Mutating a nanobody against a YigZ family protein

The target, a YigZ family protein from Bombilactobacillus mellifer: MISIAKYLTIAQNTHQEMIIKKSRFITRLYRIHTVAEAQEKIQQVKKIEYKATHNCSCYRVGNQLQQAHDDGEPQGTAGLPMLAALQQMQVQDVVAIVTRYFGGIKLGASGLIRAYRNSVVQTIQQVGLIQRIPLRQITLILNYHQYELIKLEINRQATKIQTTYTDQVQLKLWLPPIQVENLQQTLQNKLSQKIELQIGDLTYQEVPYSTTEKPV

The starting nanobody, numbered sequentially along its chain: QVQLQESGGGLVQAGGSLRLSCAASERTSSIDFMGWFRQAPGREREFLAQIFLDDGFTYYAESVKDRTTISRDNAKNTVYLEMNNLNADDTGIYFCAANKGRFTTKAEDWDYWGQGTQVTVSS

Predicted starting complex, target first:
């Protein structure tokens, strides 16, 4: 992928408790940006919940770095189901930790798989998703005549604009990275001359996201 | 007792797609998962995808998740693998597998296997 893409994450850090056949499942979700952050949260929860029967976990950092841990549950009944939930919901930059206090009723392998997966899914549904939309900062400097020719187009295309008026007009724009080349061409056409855009930092706009997305 | 039969292999051009089917011999309560593995010459079997037959929930190997879909048709006791944007590294024998009660990506944990179907990707 040449361009940086929008992606989904949780709206905020959260936790939720569910009771399933008398077992307590305490789900914690944290936004993280690195594997080290995910591992730190896992260790923190294990320290807090040291008396729990299991502290199962999974994480996704971007869409390439992921891990799952069963922490003493039967192999494949906890961590991977939790990770599959993140994968199917297309959620990135999250660590999920489900602490289980056994309540005396066995769930069986299929029951555990459903319990751990659903613990993550329902907690995500409760906290909500946000979409992270990449925005590239662009700076350009124009004289006032040039500014008048292009200001409507700038307003049409940019997500955010900061204008500074001196003896020239300095424009700072924020727009999706994939639109920058098109903007440059459009402005050059309107000004009938070549212009250079100063490419700045990448930032992200966060907007609420509906969880009714169709699965594949 | 559970028999798995793959179909849909063959020669595919690079950049193309494959669509494989795996029919299970009967509706059975003896399996919870069906999935796909592949084996390139001289390599170990590689997990690709699996589906939980109870509710259709899916899981994919990281290396192929962006171009792979596993699906099912419960009426036909059949699961499908679709993979796009193929390259030479996708050449190998593709195996259907099934197991009971284990959400696992390790080949040794799977109880039932099909005979495999050859997929060859040409330039």
């Amino acid at each position: 992928m040449i361009s940086i893409a929008k992606y989904l994450t949780i709206a905020q850090n959260t936790h939720q408790e569910m009771i399933i056949k008398k077992s307590r499942f305490i789900t914690r979700l944290y936004r993280i940006h690195t594997v080290a952050e995910a591992q730190e949260k896992i260790q923190q929860v294990k320290k807090i919940e040291y008396k729990a029967t299991h502290n199962c976990s999974c994480y996704r950092v971007g869409n390439q770095l992921q891990q799952a841990h069963d922490d003493g549950e039967p192999q494949g009944t906890a961590g991977l189901p939790m990770l599959a939930a993140l994968q199917q919901m297309q959620v990135q930059d999250v660590v999920a930790i489900v602490t289980r206090y056994f309540g005396g009723i066995k769930l069986g392998a299929s029951g555990l798989i459903r319990a751990y997966r659903n613990s993550v899914v329902q907690t995500i549904q409760q906290v909500g998703l946000i979409q992270r939309i990449p925005l590239r900062q662009i700076t350009l400097i124009l004289n006032y005549h040039q500014y008048e020719l292009i200001k409507l187009e700038i307003n049409r295309q940019a997500t955010k604009i900061q204008t500074t008026y001196t003896d020239q007009v300095q424009l700072k724009l924020w727009l999706p990275p994939i639109q920058v080349e098109n903007l440059q061409q459009t402005l050059q056409n309107k000004l009938s001359q070549k212009i250079e855009l100063q490419i700045g930092d990448l930032t992200y706009q966060e907007v609420p996201y509906s969880t009714t997305e169709k699965p594949v | 007792q559970v028999q798995l039969q793959e179909s849909g292999g063959g020669l595919v051009q690079a950049g193309g797609s494959l669509r494989l089917s795996c029919a299970a011999s009967e509706r059975t309560s003896s399996i919870d998962f069906m999935g796909w593995f592949r084996q390139a010459p001289g390599r170990e079997r590689e997990f690709l995808a699996q589906i939980f037959l109870d509710d259709g929930f899916t899981y994919y190997a990281e290396s192929v998740k962006d171009r792979t879909t596993i699906s099912r048709d419960n009426a036909k006791n059949t699961v499908y693998l679709e993979m796009n944007n193929l390259n030479a590294d996708d050449t190998g024998i593709y195996f259907c597998a099934a197991n009971k009660g284990r959400f696992t990506t390790k080949a040794e944990d799977w109880d039932y296997w099909g005979q495999g179907t050859q997929v060859t990707v040409s330039s």

Every structure and every judgment about binding here comes from computation, and none from experiment.

The first variant combined F52Y and F57D in the nanobody's CDR2. Neither phenylalanine had a known partner, because the starting design had no dependable position on the target. The variant scored below that parent. It could not be placed reliably either, so no contacts explained the decline.

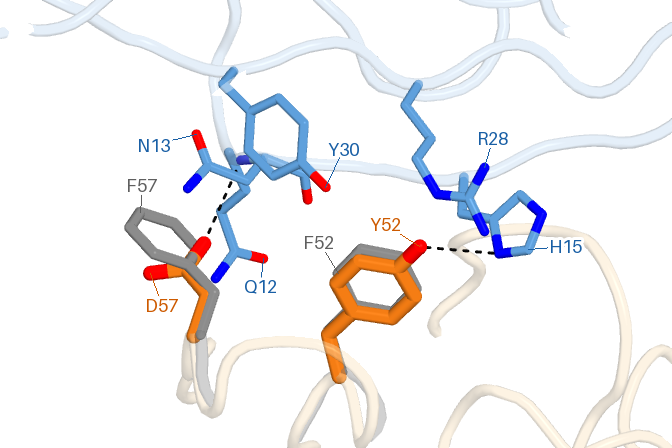
F52Y and F57D near target H15, R28 and Y30, with the parent laid onto the variant's pose; old side chains are gray, new ones orange and target residues blue. The close-ups each come from a single predicted structure, whose polar contacts are dashed; the text goes by what most predictions agree on, which may be fewer bonds.

F103D, also made on the starting design, exchanged a CDR3 aromatic with no assignable contacts for a short acid. It scored below the parent. The binding mode remained unresolved, leaving the cause open.

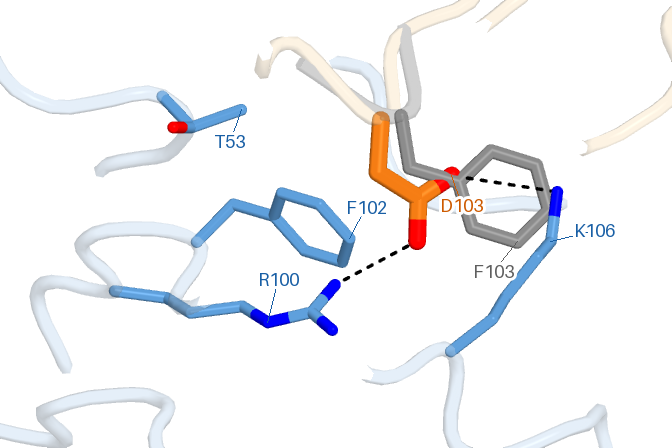
F103D near target T53, R100, F102 and K106, with the parent laid onto the variant's pose.

Next, F52A removed a ring from CDR2 while K100P put a proline into CDR3, both at positions whose partners were unknown. The pair scored below the starting design. With the placement still uncertain, the lost ring could not be told apart from the constrained backbone as a cause.

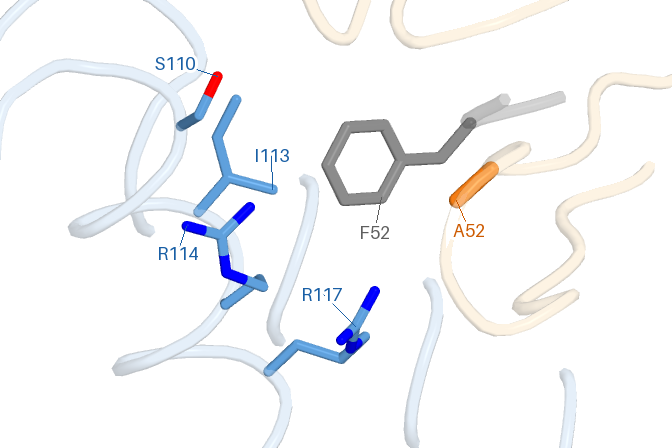
F52A with target S110, I113, R114 and R117.

D32K reversed a charge in CDR1, where the aspartate likewise had no defined contacts. This variant scored above the starting design and became the parent. The nanobody now settled credibly against the target's helices, although K32 itself only grazed target S110. So faint a contact hardly explained the gain. The site includes target R114 and R117, which makes a simple attraction to lysine unlikely; losing the aspartate may instead have altered the neighboring loops.

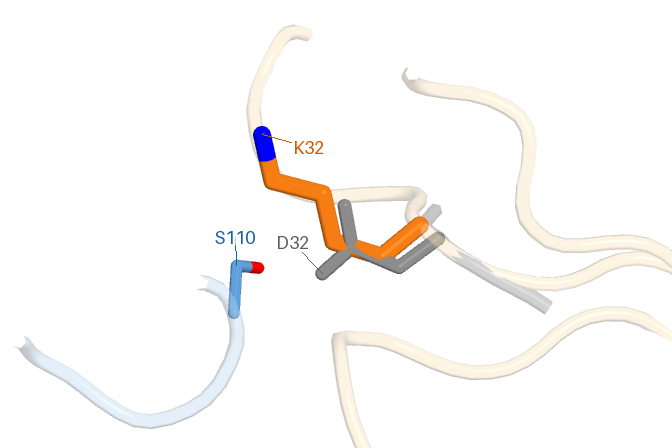
D32K with target S110.

F57L and G101R were then made together. The nanobody's F57 had rested on target A84, Q88 and R117, and G101 in CDR3 had brushed target A109 and I113. The variant scored far below the parent and had no reliable pose. Leucine may have covered the surface less well than a flat ring, or arginine may have crowded a spot suited to glycine.

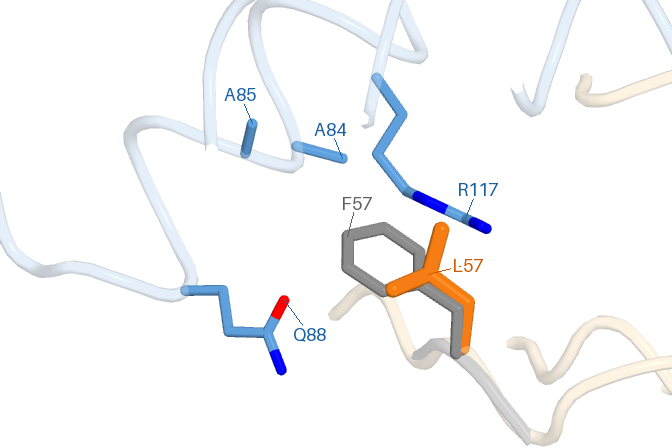
F57L with target A84, A85, Q88 and R117, the variant laid onto the parent's pose.

Y59M replaced a CDR2 tyrosine that lay against target A84 and Q87. It scored below the parent, and the docking became uncertain. Methionine is hydrophobic but flexible and has no hydroxyl, so it was probably a poorer match for this partly polar stretch of helix.

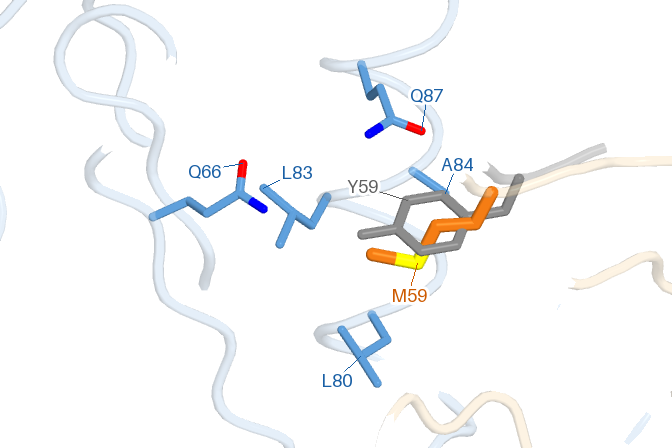
Y59M with target Q66, L80, L83, A84 and Q87.

F52L returned to the CDR2 phenylalanine, which in this parent leaned on target S110 and R114. On its own, this mutation scored far below the parent, with no trustworthy placement. Hydrophobicity was evidently not enough. An aromatic ring offers a broad face to an arginine side chain, which branched leucine probably could not imitate.

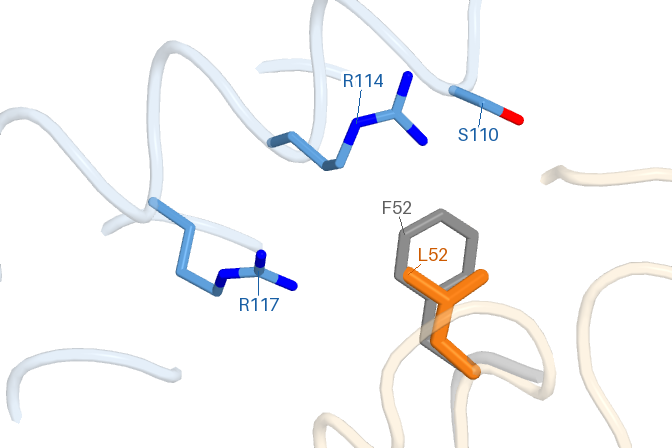
F52L with target S110, R114 and R117, the variant laid onto the parent's pose.

F103R put a positive charge in place of the CDR3 ring that sat among target L80, P81, A84 and I113. The variant fell far below the parent and could no longer be positioned with confidence. All of those target residues are nonpolar, so burying an arginine there would likely strip water from its charge and offer nothing in return.

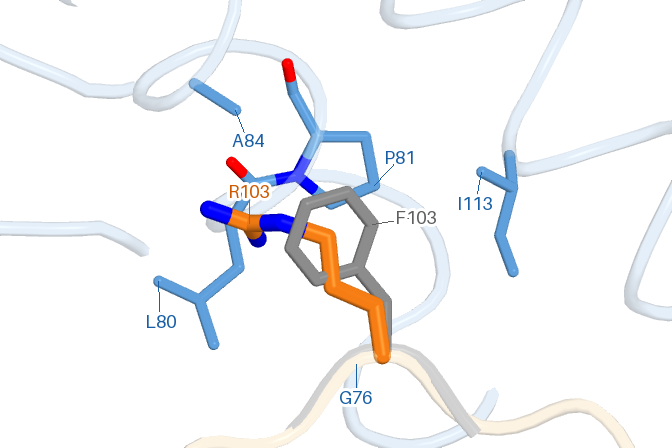
F103R with target G76, L80, P81, A84 and I113, the variant laid onto the parent's pose.

The next variant paired F52Y with F103N, altering both the ring against target S110 and R114 and the ring on the patch around target L80 and I113. It scored far below the parent, and its binding mode was undefined. A small polar asparagine would plausibly leave that patch poorly covered, though the extra hydroxyl at position 52 may also have contributed.

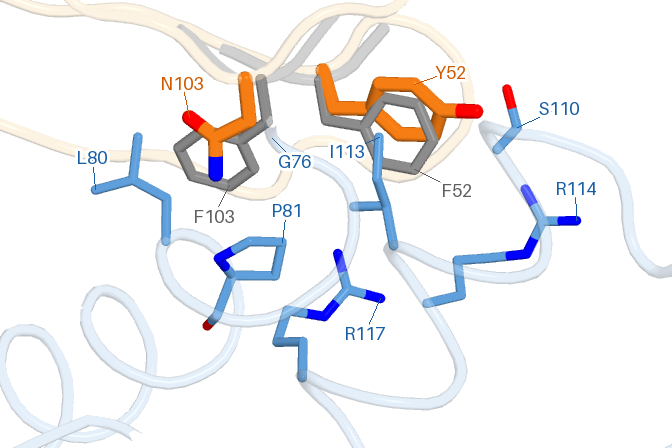
F52Y and F103N with target L80, P81, S110, I113 and R114, the variant laid onto the parent's pose.

D55A trimmed away the CDR2 carboxylate that formed a salt bridge with target R117. The score dropped far below the parent's, and no dependable pose remained. Alanine cannot pair with arginine, and since nothing else changed, the salt bridge was probably one of the anchors of the complex.

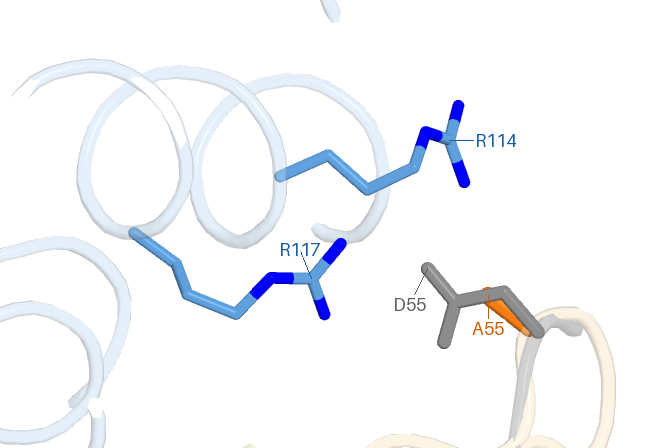
D55A with target R114 and R117, the variant laid onto the parent's pose.

F52G and K106G removed two side chains outright. F52 had pressed on target S110 and R114, whereas K106 in CDR3 had only skimmed target Q75. This variant scored far below the parent and lacked a settled position. Given the result for F52L, the missing ring was the likelier cause, but new glycines could also have loosened both loops.

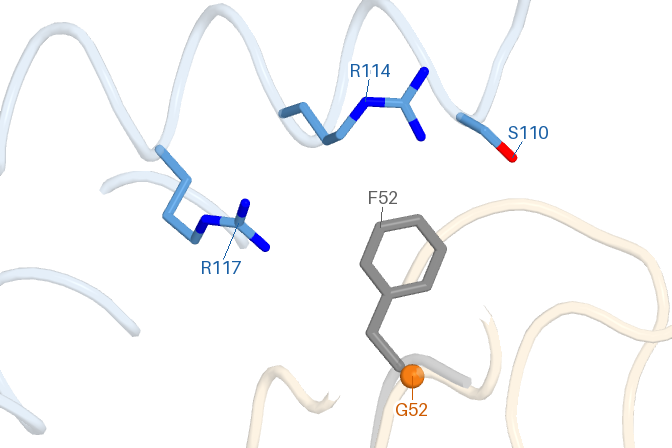
F52G with target S110, R114 and R117, the variant laid onto the parent's pose.

F57K changed only the CDR2 ring lying across target A84, Q88 and R117. It came in far below the parent, without a credible pose. Lysine gave up the flat packing surface and would have brought a positive charge close to target R117, and either effect could account for the loss.

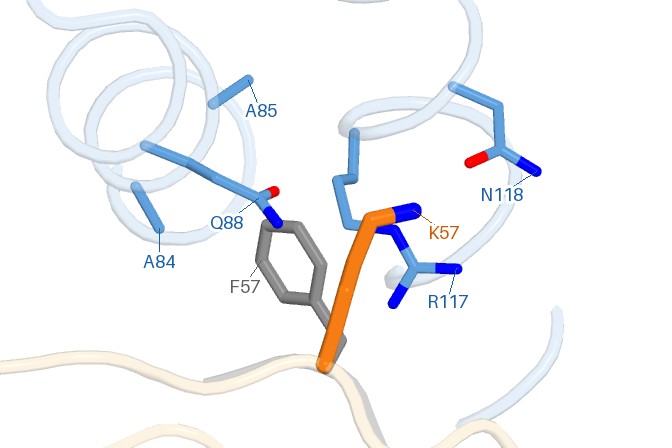
F57K with target A84, A85, Q88, R117 and N118, the variant laid onto the parent's pose.

F33Y added a hydroxyl to a CDR1 ring that contacted target I113, and T104K lengthened and charged a CDR3 residue that just reached target L80. Together they scored far below the parent, and the placement became unreliable. Each put a polar group near a hydrophobic target side chain, so either might have been responsible.

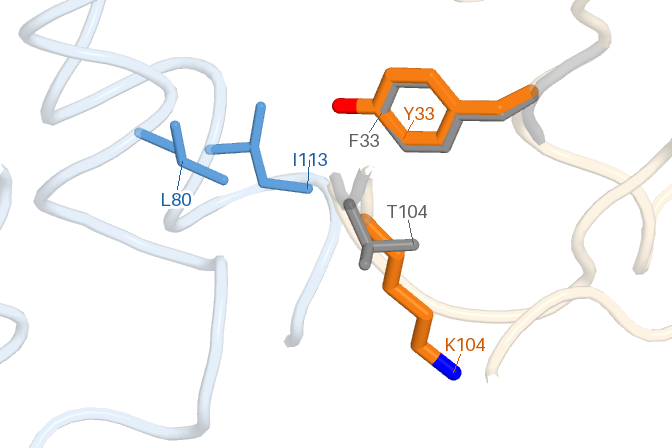
F33Y and T104K with target L80 and I113, the variant laid onto the parent's pose.

D54E and T58P both fell in CDR2. D54 had formed a salt bridge with target R114, and T58 had made no lasting contact. The variant scored above the parent and took its place, carrying K32 along. E54 kept the salt bridge and added a hydrogen bond to target S110, while P58 packed against target Q88. The longer acid may have reached its partners more easily, and proline may have steadied the backbone between F57 and Y59. Their separate shares were unknown.

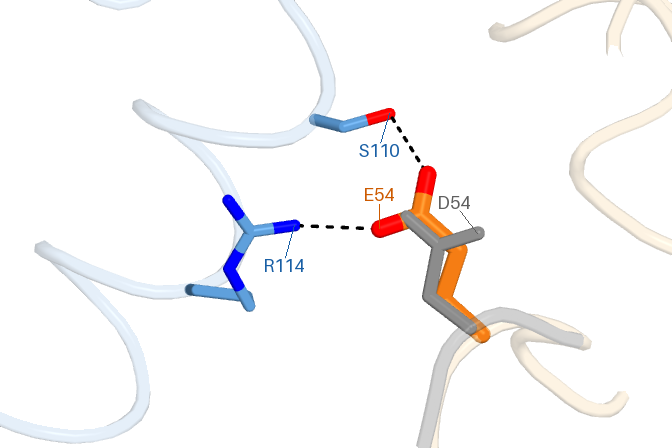
D54E with target S110 and R114.

F52L was tried again on this new parent, where the ring touched target I113 as well as S110 and R114. It scored far below the parent, and the pose was again in doubt. The changes elsewhere in CDR2 apparently had not relieved the need for a ring here.

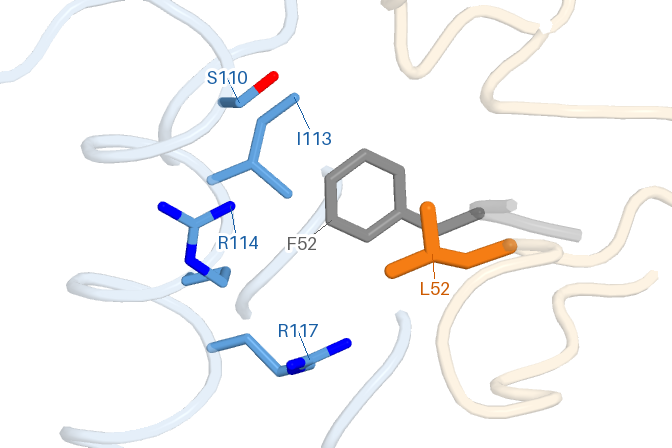
F52L with target S110, I113, R114 and R117.

F52T and F57I replaced both CDR2 phenylalanines with beta-branched residues. F52 had covered target S110, I113 and R114, and F57 had spanned target A84, A85, Q88, R117 and the terminal V216. The pair landed far below the parent, with no convincing placement. The result agreed with a preference for broad aromatic faces at these positions, without showing which loss cost more.

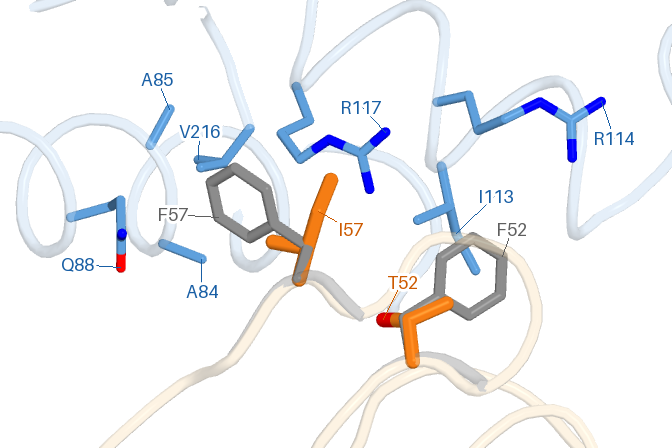
F52T and F57I with target A84, Q88, I113, R114 and R117, the variant laid onto the parent's pose.

K32M and P58L revisited two mutations the parent had inherited. K32 lightly touched target S110, and P58 sat against target Q88. This variant scored below the parent. It kept a defined pose, in which M32 brushed target S110 and I113 but L58 had no persistent partner. Losing the proline's packing and rigidity was a plausible cause, although the lost charge at position 32 could not be ruled out.

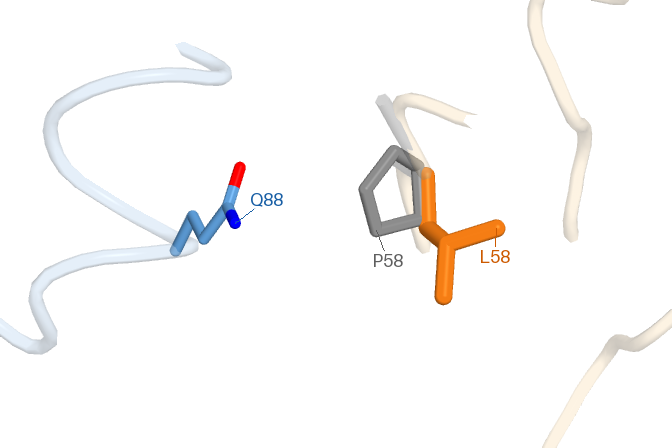
P58L with target Q88.

F33V shrank the CDR1 residue that lay on target I113, and R102K shortened a CDR3 residue that made glancing contact with target Q75. The variant scored far above the parent, and both mutations were kept. V33 had no steady contact with the target, while K102 packed on target G76. Nearby, the nanobody's F103 gained a backbone-to-backbone hydrogen bond with target G76, and its Y59 now reached target L80. E54 lost its hydrogen bond to target S110 but gained packing on target R114. The smaller side chains may have let CDR3 settle closer to the target's loop, though neither mutation was tested alone.

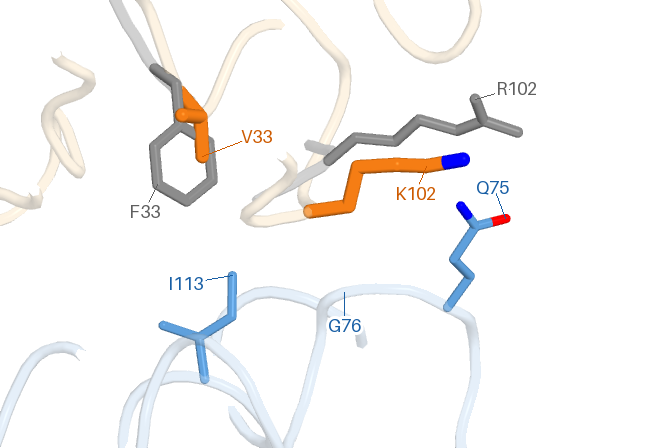
F33V and R102K with target Q75, G76 and I113.

That variant was the best overall. It carried D32K, F33V, D54E, T58P and R102K, scored far above the starting design and had a confidently predicted interface.

Its sequence: QVQLQESGGGLVQAGGSLRLSCAASERTSSIKVMGWFRQAPGREREFLAQIFLEDGFPYYAESVKDRTTISRDNAKNTVYLEMNNLNADDTGIYFCAANKGKFTTKAEDWDYWGQGTQVTVSS

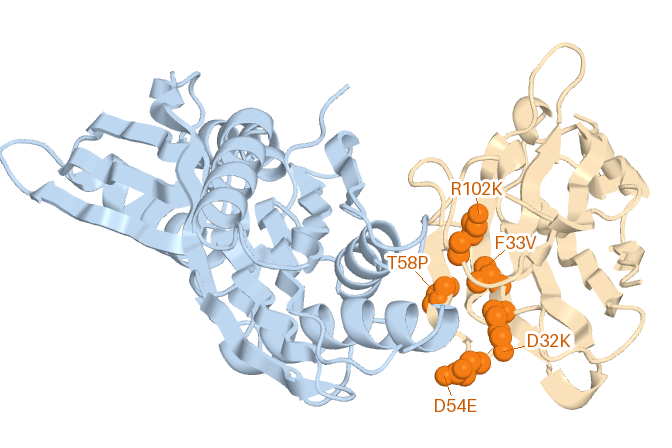
The final complex, with the target pale blue, the nanobody pale orange and the side chains that differ from the start as orange spheres.

The predictions favor a binder that lays aromatic rings on this target's helices and pairs acids with its arginines. Binder position 103 wants phenylalanine on the nonpolar patch of target L80, P81, A84 and I113. Position 52 wants it against target S110, I113 and R114, and position 57 against target A84, A85, Q88 and R117. Tyrosine suits binder position 59, where it packed on target L80, L83, A84 and Q87 and donated or accepted a hydrogen bond at target Q66. Beside these rings, binder D55 should keep its salt bridge to target R117, and binder E54 supplies the matching acid for target R114.

Around that core, the predictions favor binder K32, along with P58 against target Q88, a small V33, and K102 beside target G76, although the last three arrived only in pairs of mutations. The final model also drew on the nanobody framework, with Y60, E62 and K65 contacting target Q87 and E62 forming a salt bridge to target R60. Binder D109 hydrogen-bonded to target Q75. None of these outer positions was varied, so their worth is untested, as is the cost of binder K65 lying near the like charge of target R60.

The changes to avoid, on these predictions, are swapping the rings at binder positions 52, 57, 59 or 103 for aliphatic or polar side chains, putting charge into the patch around target L80, and removing the acid that faces target R117.